Biochemist: The target is a cold-shock protein from Pseudomonadota: MHTRVCVARGSRGRTHRIQHEVIKDMQYGTVKWFNDAKGFGFISPEDGSADVFVHFSAINAKGFRSLQEGQRVSYQLTQGPKGAQASEVTIAAEA

The starting design is a 79-residue minibinder: MNKLLELINKLLDLIIDYFSGESDHISEKDVKKIRHQFKKVEKEWKKNKDKDAKKLIKDLKEIVDSIYDLYEKAEKKKQ

The two are predicted to dock like this:
């Protein structure tokens, strides 16, 4: 237990949230293609929605800033006027 | 130099420029340019129907169509 205040906050001690690190709005998809020379590609979402643009700079560095066709990835989706773009792209372990 | 690959590279440049722009405006000129460049790619591919490029061209068509669909939706909001 790392907090001076417990997870509760009666007169103190109870923080505003107990599970603040558990929920992350992640999307999953499969890399449709990725061009290493140009540094971008597209993800095909598992829910069948429109392809999602991914720039190499959005790939979480784990020694890799490249993707391969067929890789399952997790990412955060940003919807814009030009369509969906991915950020925080991480190679996903399968279940 | 393979003419098909040259045309594909030009298309990829247009696509990345389209998405990398900081503008949230969908430019009709840019969308039409992408579609026109894809037509050149498709025309060149059909000359010998290179099997190695077939999947990539199909995937690129889906992306180009999606870009155009978003442009058309944006135009409908102006009515």
């Amino acid at each position: 237990m790392h907090t001076r205040v417990c997870v509760a906050r009666g007169s103190r001690g109870r923080t505003h949230r107990i599970q603040h690190e558990v929920i992350k709005d992640m999307q999953y998809g499969t890399v449709k293609w990725f061009n290493d020379a140009k540094g971008f590609g597209f993800i095909s979402p598992e829910d069948g929605s429109a392809d999602v643009f991914v720039h190499f700079s959005a790939i979480n560095a784990k020694g890799f800033r490249s993707l391969q066709e067929g890789q399952r990835v997790s990412y955060q989706l940003t919807q814009g006027p030009k369509g969906a773009q991915a950020s925080e792209v991480t190679i996903a372990a399968e279940a | 130099m393979n003419k098909l690959l040259e045309l594909i590279n030009k298309l990829l440049d247009l696509i990345i420029d389209y998405f990398s722009g900081e503008s949230d405006h969908i430019s009709e000129k840019d969308v039409k340019k992408i579609r026109h460049q894809f037509k050149k790619v498709e025309k060149e591919w059909k000359k010998n129907k290179d099997k190695d490029a077939k999947k990539l061209i199909k995937d690129l068509k889906e992306i180009v169509d999606s870009i155009y669909d978003l442009y058309e939706k944006a135009e409908k909001k102006k009515q």

How does it sit?

Structural biologist: All structures and binding outcomes here are computed, not measured. The binder's first and third helices cover the target's aromatic strand residues W33, F40, F42 and F53, using L12, I15, I16, F19 and I63, among others. Around them, binder D13, K55 and E62 form salt bridges with target K38, E69 and K32, respectively. The loop after helix 1 meets target P81 and K82.

Biochemist: What happens with L12E, F19L and S23Y?

Structural biologist: Predicted affinity falls sharply, and the model cannot place the variant reliably. In the baseline, L12 lies against target W33 and F40, F19 against F42 and F53, and S23 makes a backbone hydrogen bond to K82. Putting a charge on that aromatic face while removing a ring is plausibly costly.

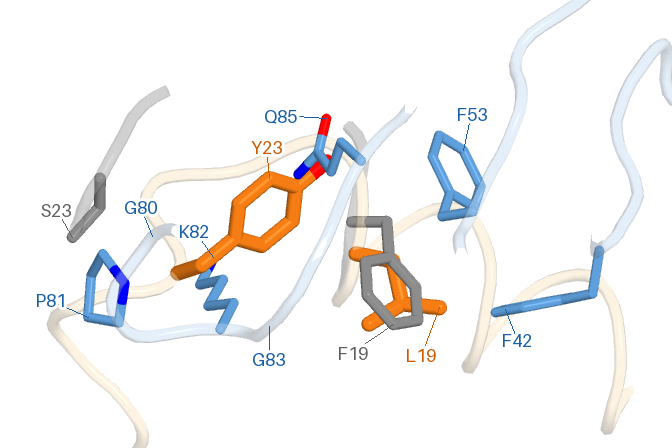
F19L and S23Y overlaid on the earlier pose near target F42, F53 and K82, with old side chains gray, new ones orange and target residues blue. Dashes in these pictures mark polar contacts in a single prediction; some don't hold up in repeat predictions, and the text doesn't count them.

Biochemist: And L7A, I16G and K61R?

Structural biologist: Predicted binding is essentially unchanged, so the baseline stays. Positions 7 and 61 make no lasting target contact. Glycine only grazes target F40, where I16 rested, and binder F19 loses target Q85. Apparently the isoleucine contributes little here.

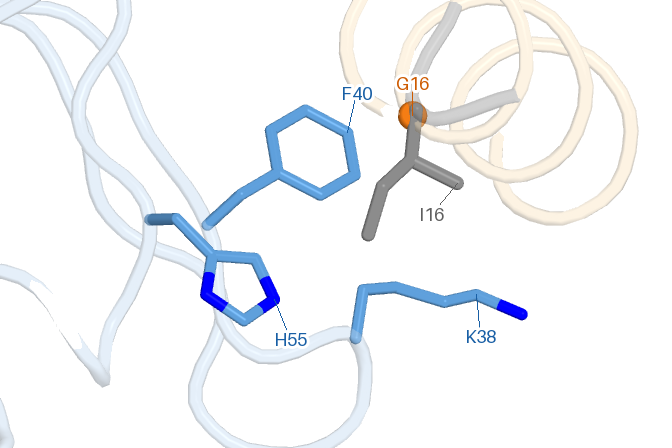
I16G with target K38, F40 and H55.

Biochemist: What about S20L, in helix 1?

Structural biologist: This is a better predicted binder and becomes the baseline. Serine hardly reaches target F53, whereas leucine settles against both F53 and H55. The longer, nonpolar side chain probably helps by covering more of those rings.

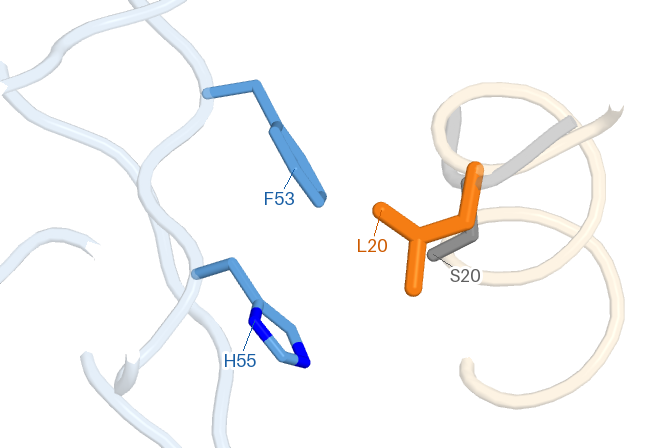
S20L with target F53 and H55.

Biochemist: How does D13Y fare?

Structural biologist: It is much less likely to bind, by the model, and is dropped. Aspartate pairs with target K38, while the uncharged tyrosine finds no stable partner. As the only change, it suggests that the salt bridge matters, though tyrosine's bulk may also count.

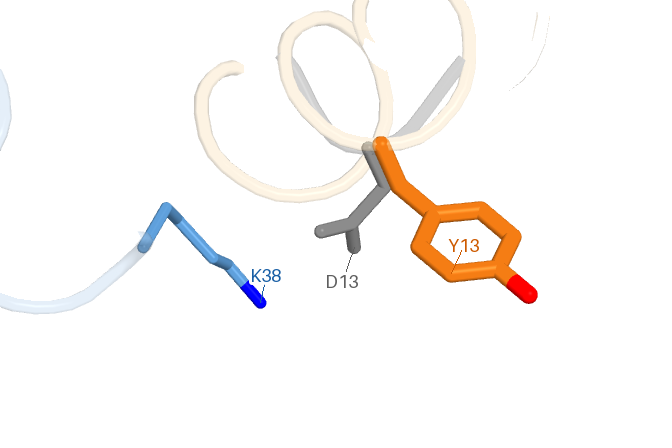
D13Y with target K38.

Biochemist: Suppose the binder takes K32R, E62R and K73E.

Structural biologist: Predicted affinity holds about level, and the baseline stands. Binder positions 32 and 73 stay off the target. At 62, the salt bridge to target K32 and the like-charge approach to D51 give way to a like-charge approach to K32. Binder Y18 adds a hydrogen bond to the target's K82 backbone. Gains and losses may cancel.

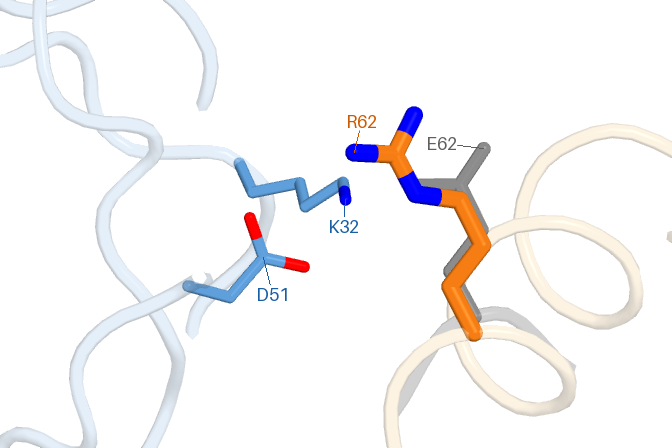
E62R with target K32 and D51.

Biochemist: What do N9Q, I16F and K55H do?

Structural biologist: They are predicted to impair binding and are not kept. Q9 adds a hydrogen bond to target K38, and F16 reaches target H55 as well as F40. But the binder's new histidine loses the salt bridge to target E69, and D59 leaves target W33. Those losses may outweigh the additions.

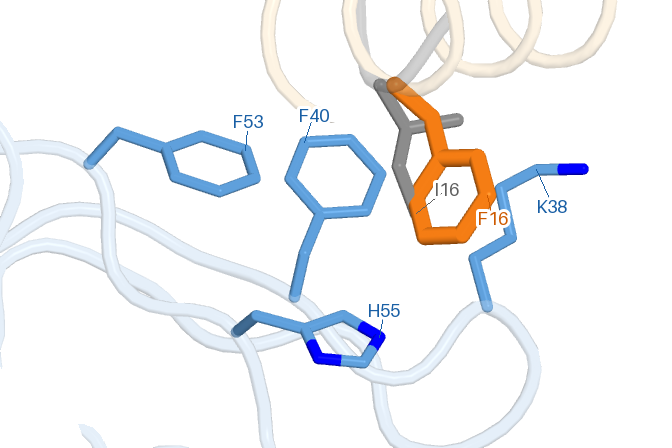
I16F with target K38, F40, F53 and H55.

Biochemist: And I16L with D59L and E62R?

Structural biologist: Predicted affinity rises, making this the baseline. L16 spans target F40 and F53, where isoleucine rested on F40 alone. L59 keeps the contacts with target K32 and W33, but should suit the tryptophan ring better than a carboxylate. R62, though close to target K32, forms a salt bridge with D51. Binder Y18 gains its hydrogen bond to the target's K82 backbone, while I15 leaves target F40, and L60 and I63 leave W33. No single change can take the credit.

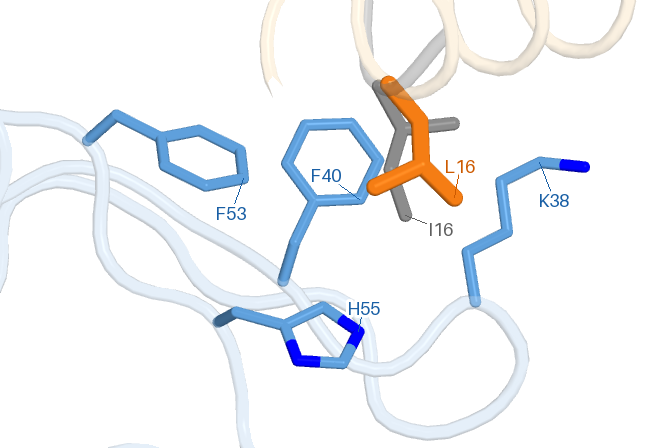
I16L with target K38, F40, F53 and H55.

Biochemist: What about L12I, I26L and L59I?

Structural biologist: Predicted binding is far weaker, so they are discarded. Both isoleucines keep the leucines' partners, and L26 settles on target K82. However, binder N9 loses target K38, F19 loses Q85, and Y18 loses its bond to the K82 backbone. Branching near the backbone may shift how the helices sit.

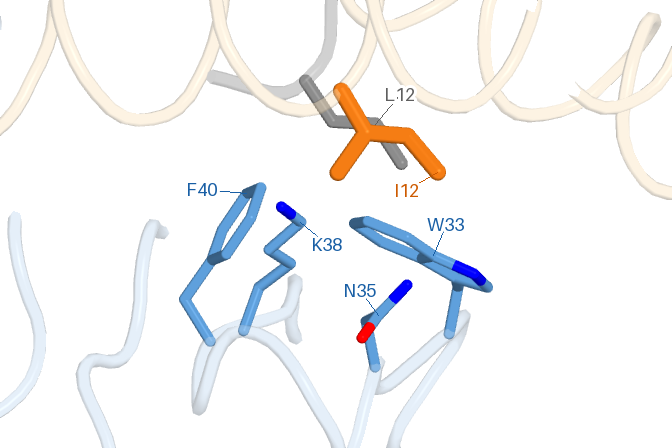
L12I with target W33, N35, K38 and F40.

Biochemist: How about L16F with F19A?

Structural biologist: The pair gives a much poorer predicted binder, with no trustworthy pose, and is set aside. Baseline L16 and F19 together cover target F40, F42 and F53. Alanine probably leaves a hollow that a ring at 16 cannot fill.

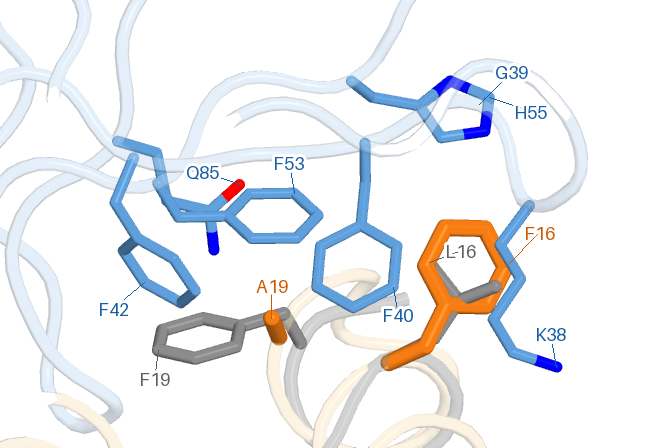
L16F and F19A overlaid on the earlier pose near target F40, F42 and F53.

Biochemist: And L12M together with D13Y?

Structural biologist: Predicted affinity falls steeply, leaving the baseline in place. Methionine keeps target W33 and K38 but loses F40, and tyrosine only brushes K38 where aspartate had a salt bridge. D13Y is damaging alone, so methionine's share is unclear.

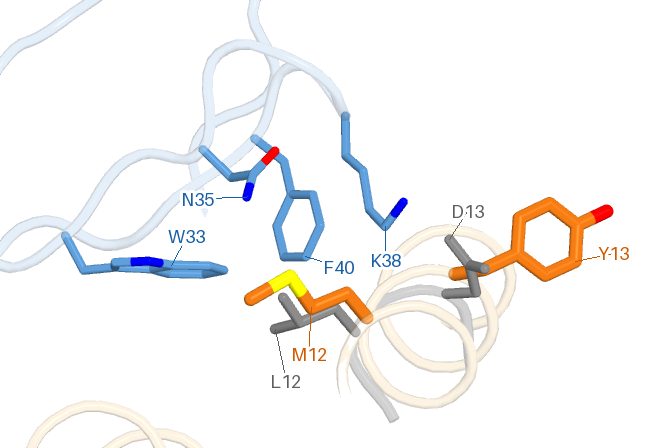
L12M and D13Y with target W33, N35, K38 and F40.

Biochemist: What comes of L16A and R62K?

Structural biologist: They are predicted to impair binding severely and are dropped. Alanine retains target F40 but not F53. Lysine stays near target K32's positive charge without the compensating bridge to D51. Since an earlier design tolerates glycine at 16, a small residue there may not be the whole explanation.

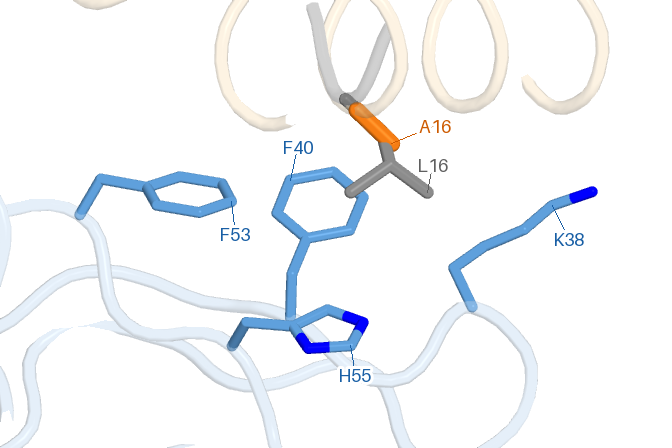
L16A with target K38, F40, F53 and H55.

Biochemist: What about L12Q, L16I and D24Q?

Structural biologist: The variant is far less likely to bind, by the model, so the baseline remains. Q12 loses target W33, I16 trades F53 for K38, and Q24 loosens from P81. Binder R62 also loses target D51, and L70 loses K82. A polar amide probably suits the aromatic patch poorly, though it is not tested alone.

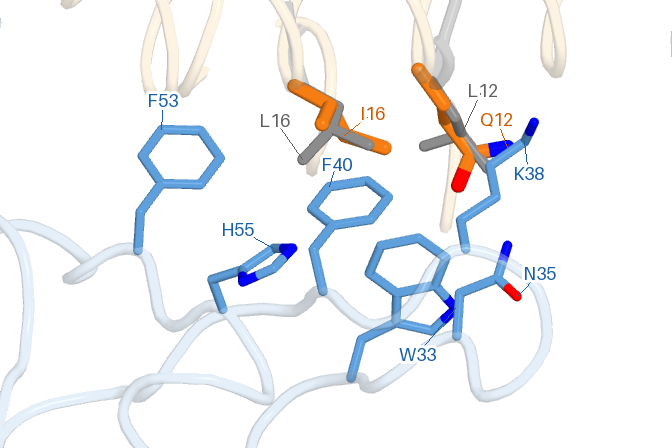
L12Q and L16I with target W33, K38, F40 and F53.

Biochemist: And D13G with L59Q?

Structural biologist: Predicted binding is weaker, and neither is kept. Glycine cannot form the salt bridge to target K38, and binder N9 loses that lysine too. Q59 still lies against target K32 and W33, but is more polar than leucine. The result fits a role for D13's charge without isolating it.

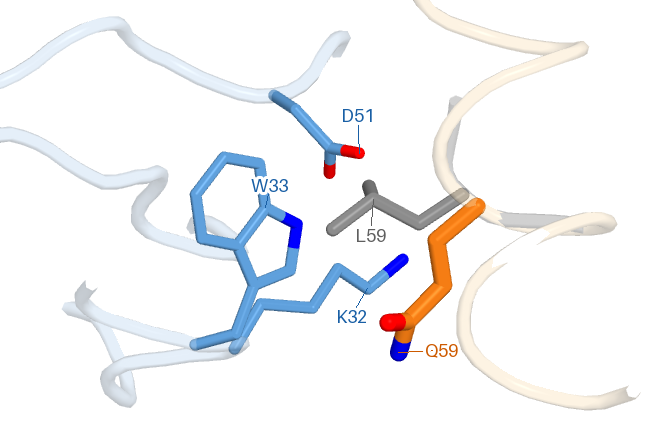
L59Q with target K32, W33 and D51.

Biochemist: How do S23I, L56I and L70E fare?

Structural biologist: Predicted affinity falls a long way, and the baseline stays. I56 keeps leucine's contact with target W33. I23 loses the backbone hydrogen bond to target K82, and E70 gives up leucine's packing on K82, forming no salt bridge in return. Binder L20 also leaves target F53, and R62 leaves D51. The lysine may favor nonpolar contact along its side chain here.

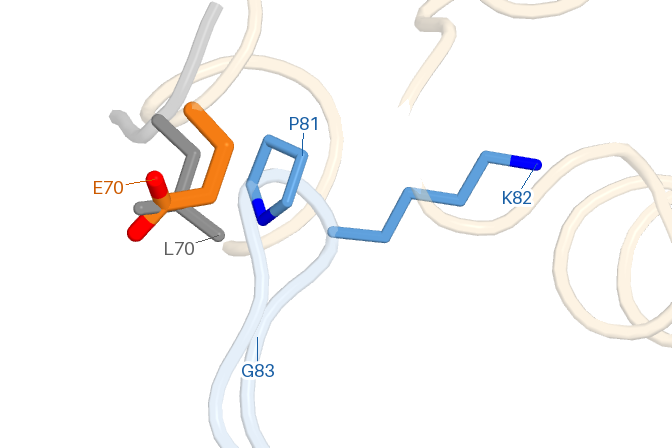
L70E with target P81, K82 and G83.

Biochemist: What about F19R and L70N?

Structural biologist: This is a far poorer predicted binder and is not kept. Arginine keeps target F53 and hydrogen-bonds to the K82 and A84 backbones, but loses F42 and Q85. N70 merely skims the loop where leucine rested on K82. Polar bonds seem a poor substitute for that nonpolar packing.

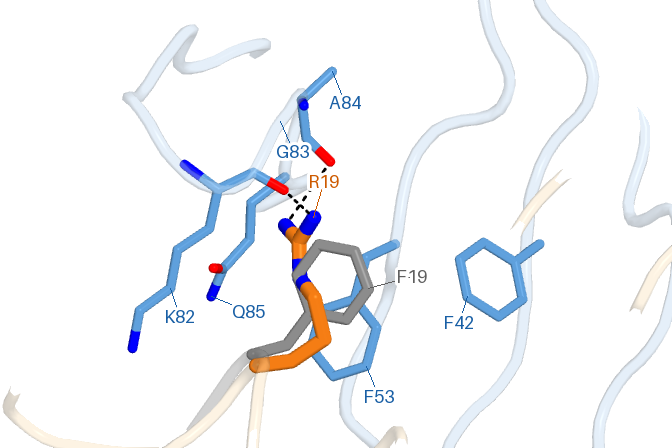
F19R with target F42, F53, K82, A84 and Q85.

Biochemist: And S66N with K77A, in helix 3?

Structural biologist: Predicted binding is stronger, and both join the baseline. Neither position holds a lasting target contact before or after, so the contacts do not explain it. Alanine might stabilize the helix, but that is conjecture.

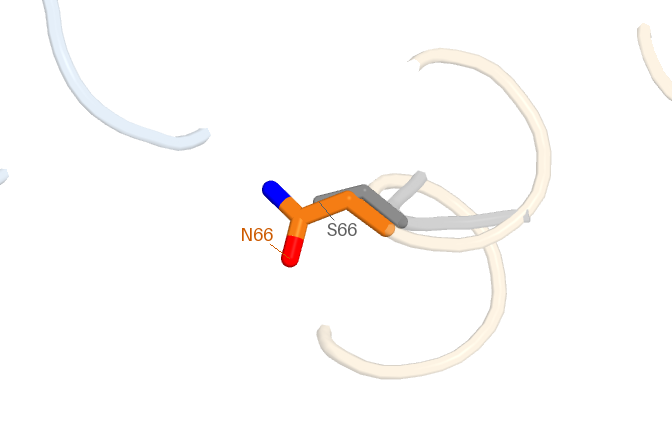
S66N, with no target residue near enough to draw.

Biochemist: What do S23E and K29S do?

Structural biologist: Predicted affinity barely moves, so the baseline is retained. Position 29, in helix 2, stays away from the target. E23 loses the backbone hydrogen bond to target K82, and binder D24 leaves P81. Those loop contacts therefore look dispensable.

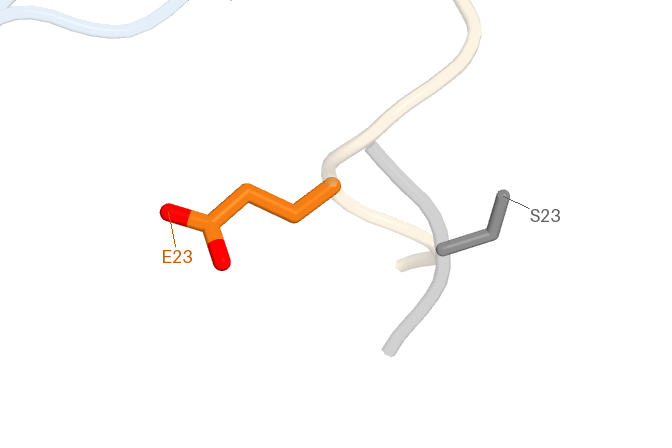
S23E, with no target residue within drawing range.

Biochemist: How about L12I, D24Q and I26M?

Structural biologist: They are predicted to impair binding greatly and are dropped. I12 keeps target W33, K38 and F40, Q24 loosens from P81, and M26, like isoleucine, only skims the target's loop. Binder N9 loses target K38, as in the other L12I variant. That hints at a shape problem at 12, but these modest shifts do not fully explain the drop.

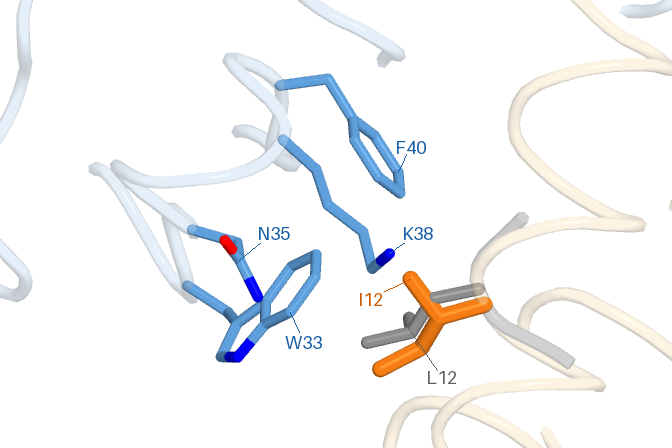
L12I with target W33, N35, K38 and F40.

Biochemist: Which design comes out best overall?

Structural biologist: The one carrying I16L, S20L, D59L, E62R, S66N and K77A. It is a far better predicted binder than the start, with a confidently modelled interface.

Its sequence is: MNKLLELINKLLDLILDYFLGESDHISEKDVKKIRHQFKKVEKEWKKNKDKDAKKLIKLLKRIVDNIYDLYEKAEKAKQ

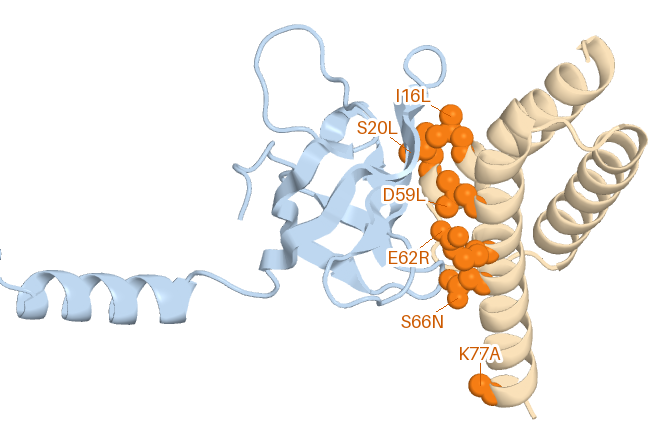
The final complex, with the target pale blue, the binder pale orange and side chains that differ from the start as orange spheres.

Biochemist: So what does this target want from a binder?

Structural biologist: The predictions favor nonpolar coverage of its aromatic face. Binder L12 covers target W33 and F40, L16 covers F40 and F53, and F19 covers F42 and F53, while L56 and L59 sit on W33, and I15 and I63 on F42. Leucine at 20, which ends up against target H55, is the only gain tied to a single change.

At the rim, they favor aspartate at binder 13 for target K38, lysine at 55 for E69, and Y18 and L70 against K82. Arginine at 62 appears useful when it reaches target D51.

They disfavor tyrosine at 13 and variants that replace L12 or F19 or make 70 polar, although those three positions only ever change alongside others. Even leucine-to-isoleucine swaps deserve caution, and extra hydrogen bonds do not appear to repay lost packing or salt bridges.